Biochemist: What is the target?

Structural biologist: LuxU, a phosphorelay protein from Vibrio. The site is a largely helical surface that combines hydrophobic side chains with a polar, partly acidic stretch.

Biochemist: The target sequence is: MAESYLELTKLEQLKVQVGEAMFPTLLGLFKQELNEYREQLVGGDAEQIGRICHAIKGSAPSFGAKPLTQLATEMDLLFKSGRKEELQQQVPQLLEMLSNTEQGVNKLL

The binder is a nanobody, numbered sequentially along its chain, and starts as: DVQLQESGGGLVQAGGSLRLSCAASGSISDFYYLGWWRQAPGKEREFVARILITGFKHLADSVKGRFTISIDSAENTLALQMNRLKPEDTAVYYCFAVSEKFYWGQGTQVTVSS

A model of the two together, with the target as the first chain:
Amino acid sequence: MAESYLELTKLEQLKVQVGEAMFPTLLGLFKQELNEYREQLVGGDAEQIGRICHAIKGSAPSFGAKPLTQLATEMDLLFKSGRKEELQQQVPQLLEMLSNTEQGVNKLL
Amino acid sequence: DVQLQESGGGLVQAGGSLRLSCAASGSISDFYYLGWWRQAPGKEREFVARILITGFKHLADSVKGRFTISIDSAENTLALQMNRLKPEDTAVYYCFAVSEKFYWGQGTQVTVSS
């Protein structure tokens, strides 16, 4: 079963806003951002995980990364509620979602 | 609606330095993604540098070692320190920020004379 990790309507809106010339570079920068988050999550404590989830909530919607945004929103809530064990338990799923979103970006580059 | 305003552009001799600043009408800490792009005459806009709210920085290869991007919390500004400037750095420099939307500044001219 193939599900979209990137909402094409949002990506088209982004392309219109920034122009076709800049759009591929912005996607490449988003890809680098996703890869860095994966690297920072390895061995990260609850504070670092929370900061990453907060950052994803801010940036990912503009790129149409809806499943990633939803997971990061849920995890940010766990962090803000002090539920550190539950937050840590979600890190493998976040790592997988980051990887899948990055693969989706690669197909558009 | 957020507005971005660049300052610090101007004319400088090769080898010199400039510091660009970008002020936002709201708190700069509300942005998750802040950066600089530039456009030289007759060329496409190109990426210069960006900083994430997590503190991670990315700089274009052409400016690594010469430019530094930072957030000045006390001044509520995004800054670009440009050292060892070259004539090929001549461009209009645009501030770029992301929160719920993408925001662009109007640009500031940097001219590097040989």

How do they fit together?

Structural biologist: Every structure and binding effect here, however believable, is a prediction rather than a measurement. The binder's framework residues Trp37, Arg45, Phe47 and Trp104 cover the target's Met22, Thr25, Leu26 and Leu29. CDR1 reaches target His54, Ala55 and Gly58, CDR2 lies along the stretch from Gln32 to Tyr37, and CDR3 meets Leu14, Gln17, Leu26 and Phe63.

Biochemist: What does the first mutation, L52Y in CDR2, do?

Structural biologist: Computed binding goes down sharply. The binder's Leu52 rests against target Glu33 and Tyr37, and with tyrosine there is no reliable placement of the binder. The ring may be too bulky, though that is an inference.

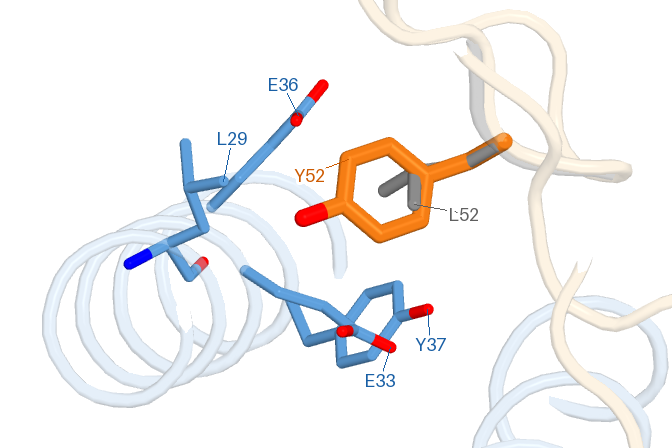
L52Y overlaid on the earlier design's pose near target Glu33 and Tyr37, with the old side chain gray, the new one orange and target residues blue. The close-ups each come from a single predicted structure, whose polar contacts are dashed; the discussion ignores those that don't recur across predictions.

Biochemist: And Y32N, in CDR1?

Structural biologist: It ranks about the same. Asparagine gives up tyrosine's contact with target His54, keeps Ala55 and Gly58, and hydrogen-bonds to Ser59. Elsewhere, binder Arg50 gains contact with Leu29 and the backbone of Glu100 bonds to Ser62, while Ile53 leaves Ala55. Gains and losses seem to cancel, and the starting sequence remains the working design.

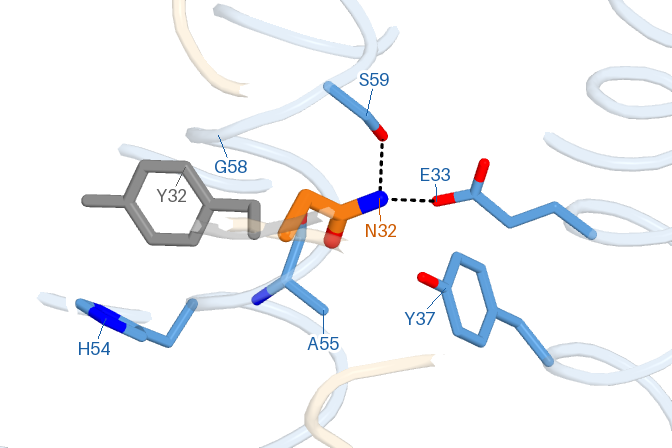
Y32N beside target His54, Ala55, Gly58 and Ser59.

Biochemist: How does R50E in CDR2 fare?

Structural biologist: It is predicted to strengthen binding and enters the working design. Arginine only grazes target Leu29, Gln32 and Glu33, whereas glutamate settles against Leu29. Binder Tyr33 gains Phe63 and Phe102 gains Val18, although Tyr32 loses His54 and Phe102 loses its backbone hydrogen bond to Gln17. Charge alone would argue against glutamate near the target's Glu33, so improved packing is the likelier explanation.

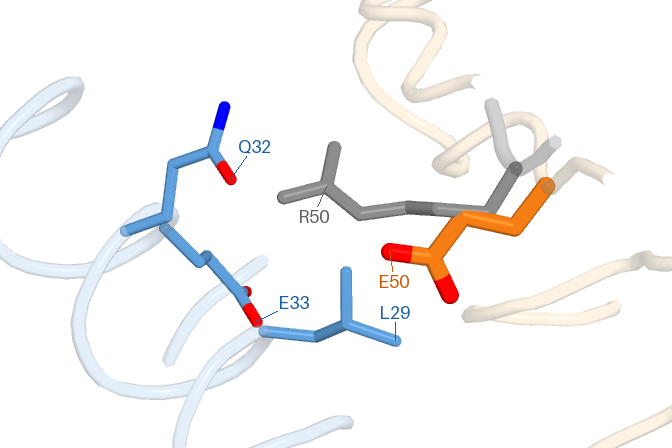
R50E with target Leu29, Gln32 and Glu33.

Biochemist: What about F102L in CDR3?

Structural biologist: That ranks far worse. The binder's Phe102 lies against target Leu14, Gln17, Val18 and Leu26, and the leucine variant has no trustworthy docked position. Leucine is also hydrophobic, but may be too small to span this patch.

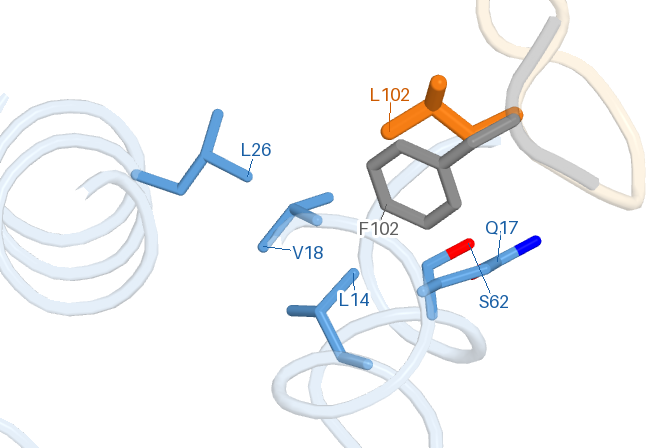
F102L among target Leu14, Gln17, Val18 and Leu26.

Biochemist: And V98W, in the same loop?

Structural biologist: Computed binding is essentially unchanged. Valine just brushes target Ser62, while tryptophan reaches Leu14, Ser62 and Phe63. The extra contact brings no clear benefit, so valine stays.

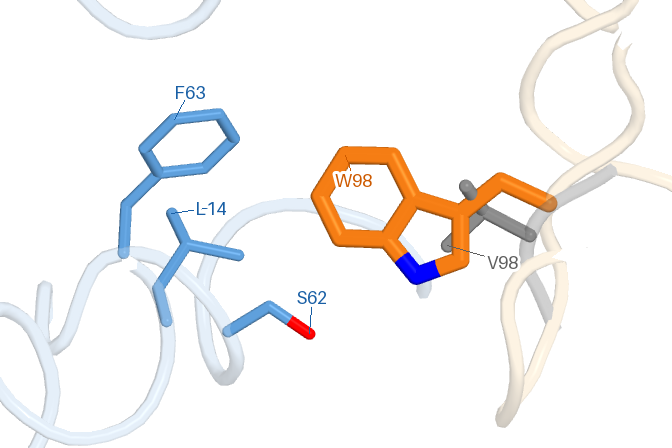
V98W near target Leu14, Ser62 and Phe63.

Biochemist: What happens with Y32Q?

Structural biologist: It is computed to be strongly unfavorable. Binder Tyr32 sits on target Gly58, and with glutamine the binding arrangement becomes uncertain. Glycine leaves a flat spot on a helix that a ring can cover, but asparagine is tolerated in the starting design, so ring loss cannot be the whole explanation.

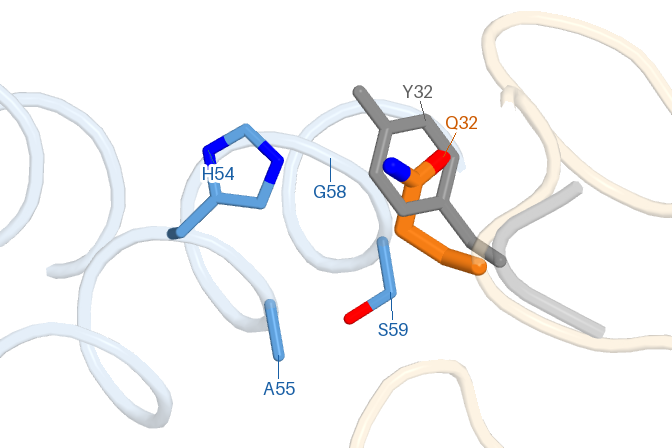
Y32Q beside target His54, Ala55, Gly58 and Ser59.

Biochemist: And its neighbor, with Y33N?

Structural biologist: The variant ranks lower. The binder's Tyr33 hydrogen-bonds to the target's Glu33 and presses against that residue, Ser59 and Phe63. Asparagine keeps only the hydrogen bond. Even with binder Phe102 regaining its backbone bond to Gln17, the ring's packing appears to be missed.

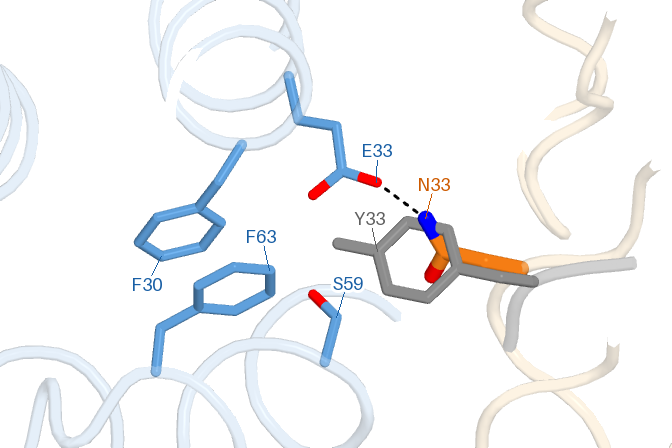
Y33N with target Glu33, Ser59 and Phe63.

Biochemist: How about F102M?

Structural biologist: It is predicted to weaken binding greatly. Phenylalanine's seat on target Leu14, Gln17, Val18 and Leu26 gives way to a complex that cannot be modelled with confidence. With the leucine result, this suggests that the patch prefers a broad, rigid ring to a flexible hydrophobic chain.

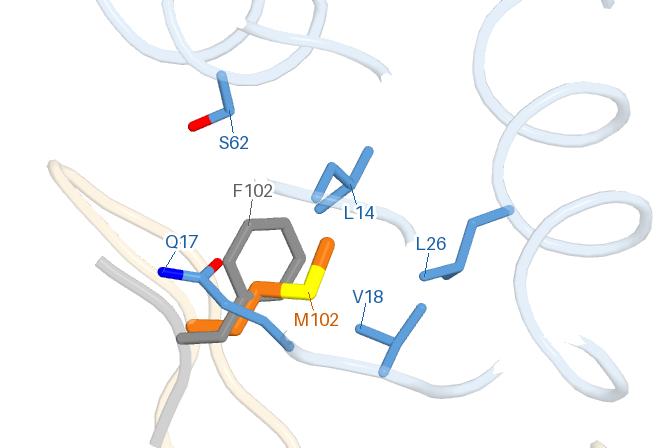
F102M among target Leu14, Gln17, Val18 and Leu26.

Biochemist: What comes of L52K?

Structural biologist: Computed binding goes down steeply. Binder Leu52 lies against target Glu33, so lysine might seem a natural salt-bridge partner, yet no dependable pose emerges. Since tyrosine also does badly, leucine's compact, nonpolar shape may be what matters.

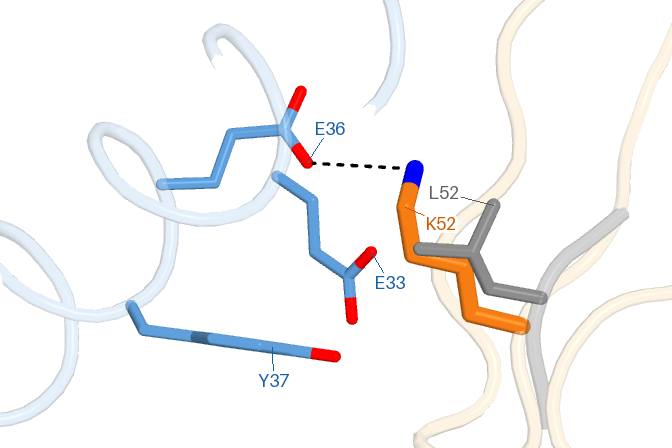
L52K near target Glu33, Glu36 and Tyr37.

Biochemist: What does H58Y do in CDR2?

Structural biologist: It ranks worse. The binder's His58 contacts target Leu29, Gln32 and Glu36, with a hydrogen bond to Glu36. Tyrosine keeps Leu29 and Gln32 but loses Glu36 altogether, and the returning backbone bond from binder Phe102 to Gln17 apparently does not compensate.

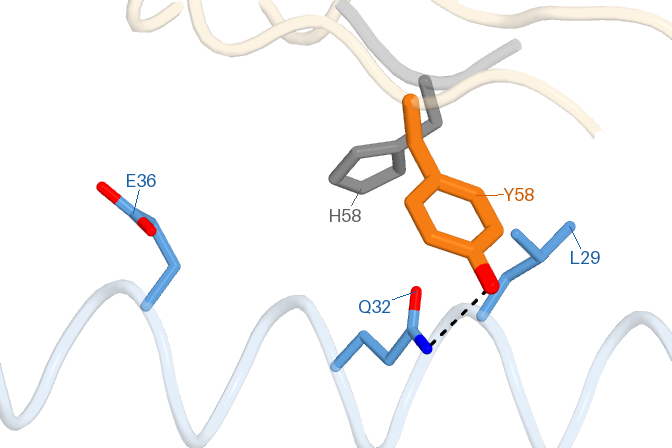
H58Y with target Leu29, Gln32 and Glu36.

Biochemist: And H58Q?

Structural biologist: That ranks much lower. Of histidine's partners, glutamine retains only target Gln32. The disturbance also spreads: binder Tyr33 loses Ser59 and both its packing and hydrogen bond with target Glu33, while binder Glu50 comes close to that like charge. A ring here may help hold the surrounding interface in place.

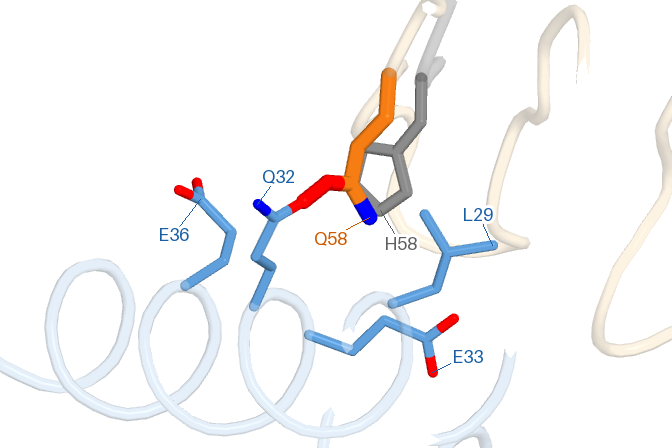
H58Q with target Leu29, Gln32, Glu33 and Glu36.

Biochemist: And H58F?

Structural biologist: Computed binding goes up, and the working design takes Phe58. Phenylalanine gives up the hydrogen bond to target Glu36 but lies across Leu29, Gln32 and Glu33, and binder Leu52 regains Tyr37. So that bond is dispensable. A nonpolar ring probably suits the leucine and the carbon stems of the polar residues, while tyrosine's extra hydroxyl may prevent the same fit.

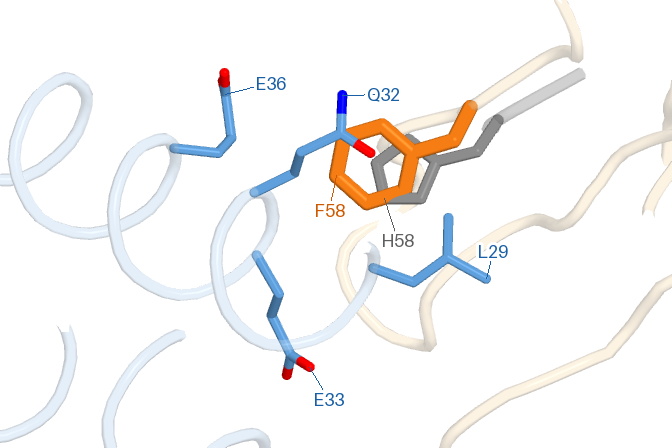
H58F with target Leu29, Gln32, Glu33 and Glu36.

Biochemist: With Phe58 in place, how does Y32Q fare?

Structural biologist: Again it ranks far lower. This time the binder has a definite pose, with glutamine touching target Gly58 just as tyrosine does. The contacts do not explain the drop.

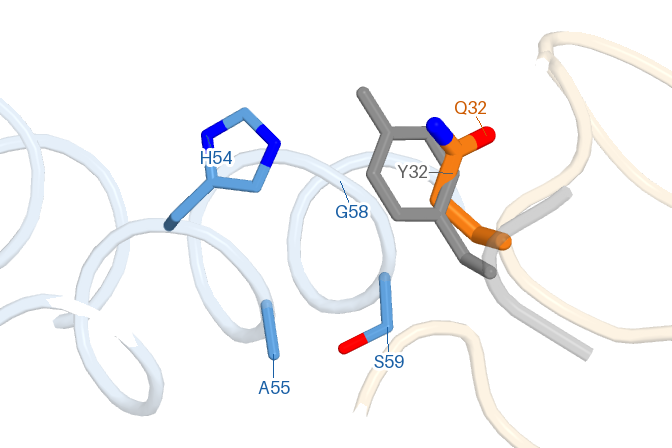
Y32Q near target Ala55, Gly58 and Ser59.

Biochemist: And V98W on this background?

Structural biologist: Now it is computed to be favorable and is carried forward. Valine has no consistent contact with the target, whereas tryptophan leans on Ser62, although binder Phe102 loses Leu14. The larger side chain may fill a gap, but it touches more of the target in the earlier, neutral round, so contacts alone do not explain the gain. The two backgrounds differ only at binder position 58, which suggests that context matters.

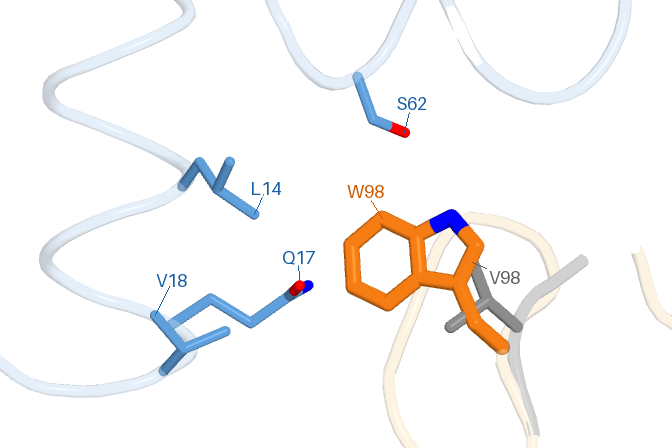
V98W with target Leu14, Gln17, Val18 and Ser62.

Biochemist: What about K101G in CDR3?

Structural biologist: The ranking holds about level. Lysine and glycine both merely skim target Gln17, so the side chain seems to contribute little. The working design keeps lysine.

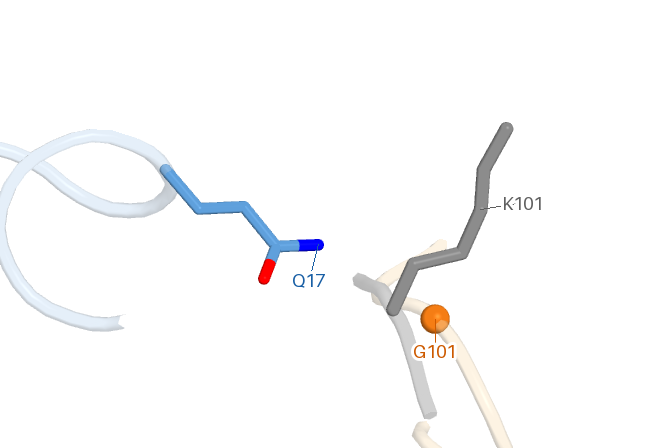
K101G beside target Gln17.

Biochemist: What is the effect of Y32R?

Structural biologist: It is predicted to weaken binding substantially. Arginine preserves tyrosine's contact with target Gly58, but binder Ile53 comes away from Ala55. That also happens in the neutral asparagine round, so it is an incomplete explanation. Perhaps long, flexible polar chains such as arginine and glutamine sit poorly on this flat spot.

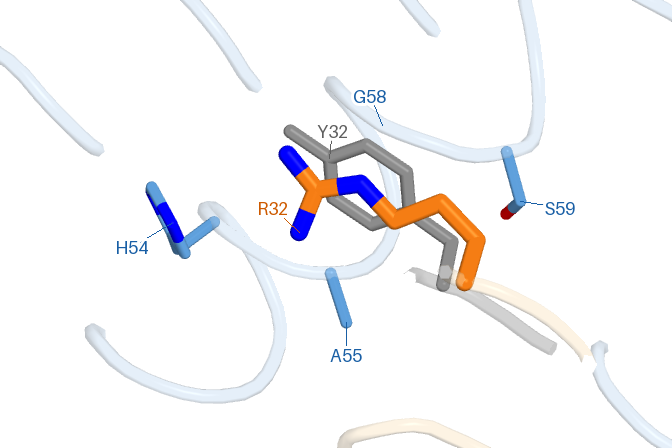
Y32R near target His54, Ala55, Gly58 and Ser59.

Biochemist: And F56Y, in CDR2?

Structural biologist: Computed binding hardly moves, so it is not adopted. Both rings rest on target Glu36, and tyrosine adds a hydrogen bond to it. That bond may only repay the cost of taking both groups away from water.

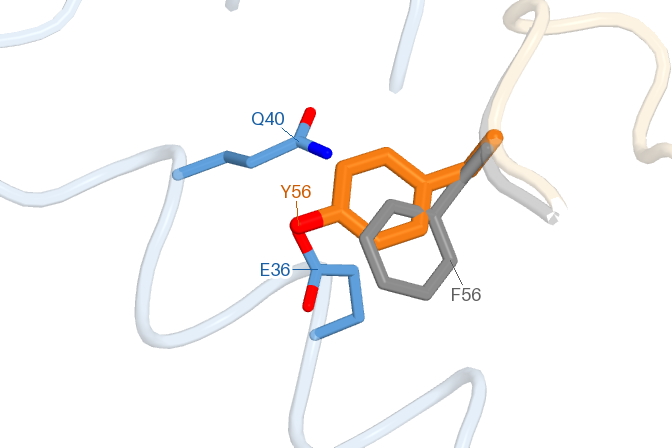
F56Y with target Glu36 and Gln40.

Biochemist: How does F56T compare?

Structural biologist: It ranks higher and joins the working design. Threonine keeps phenylalanine's contact with target Glu36 and adds a hydrogen bond to Gln40. A small polar side chain seems to suit this polar edge better than either ring.

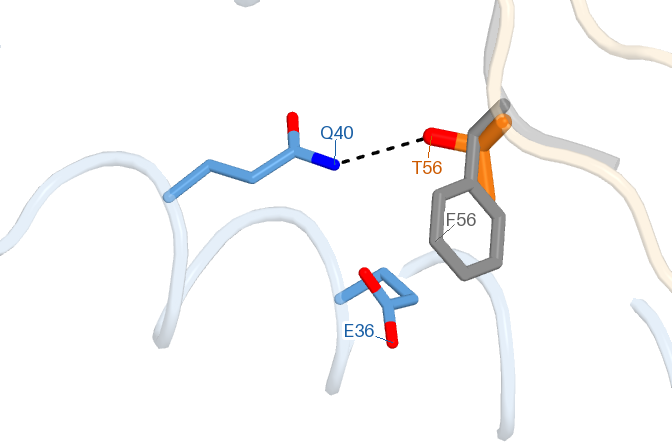
F56T with target Glu36 and Gln40.

Biochemist: And T54S, nearby in CDR2?

Structural biologist: It is computed to be unfavorable, so threonine stays. Binder Thr54 only lightly touches target Tyr37, Arg51 and Ala55, while serine lies against Tyr37 and hydrogen-bonds to it. Those contacts do not account for the loss. Threonine's branched side chain might help shape the loop.

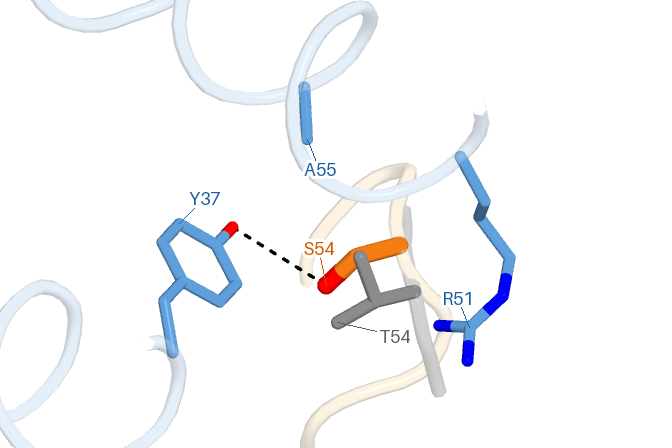
T54S near target Tyr37, Arg51 and Ala55.

Biochemist: Which design comes out best overall?

Structural biologist: The one carrying R50E, F56T, H58F and V98W. It ranks far better than the start, and its interface is predicted with confidence.

Its sequence is: DVQLQESGGGLVQAGGSLRLSCAASGSISDFYYLGWWRQAPGKEREFVAEILITGTKFLADSVKGRFTISIDSAENTLALQMNRLKPEDTAVYYCFAWSEKFYWGQGTQVTVSS

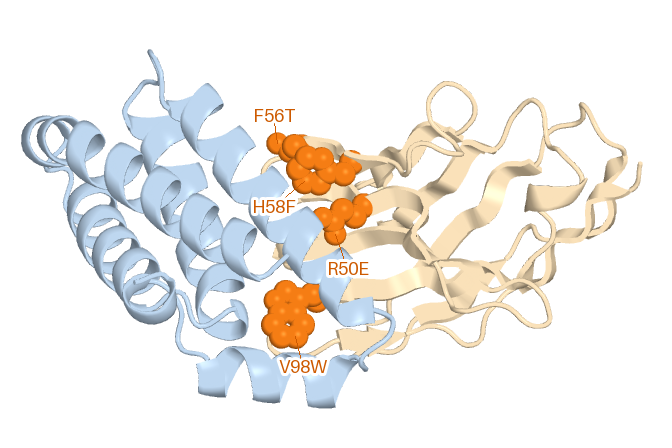
The final complex, with the target pale blue, the binder pale orange and the side chains changed by R50E, F56T, H58F and V98W as orange spheres.

Biochemist: So what does this target want from a binder?

Structural biologist: The predictions favor well-placed rings. In the final model, binder Phe102 covers target Val18 and Leu26, and Phe58 spans Leu29, Gln32, Glu33 and Glu36. Binder Tyr33 combines packing on Ser59 and Phe63 with a hydrogen bond to target Glu33, while Tyr32 lies over His54 and Gly58. Framework Trp37, Phe47 and Trp104 cover the target's Met22, Thr25, Leu26 and Leu29, though no round tests them.

Around those rings, the predictions favor compact, nonpolar Leu52 against target Glu33 and Tyr37, small, polar Thr56 reaching Gln40, and glutamate over arginine at binder position 50. Bulky Trp98 helps once Phe58 is present, and position 101 tolerates losing its side chain.

They disfavor leucine or methionine at binder position 102, tyrosine or lysine at 52, glutamine or arginine at 32, asparagine at 33, tyrosine or glutamine at 58, and serine at 54. An added hydrogen bond or a nearby opposite charge is no guarantee of better predicted binding, and the fit of the side chain seems to count for more.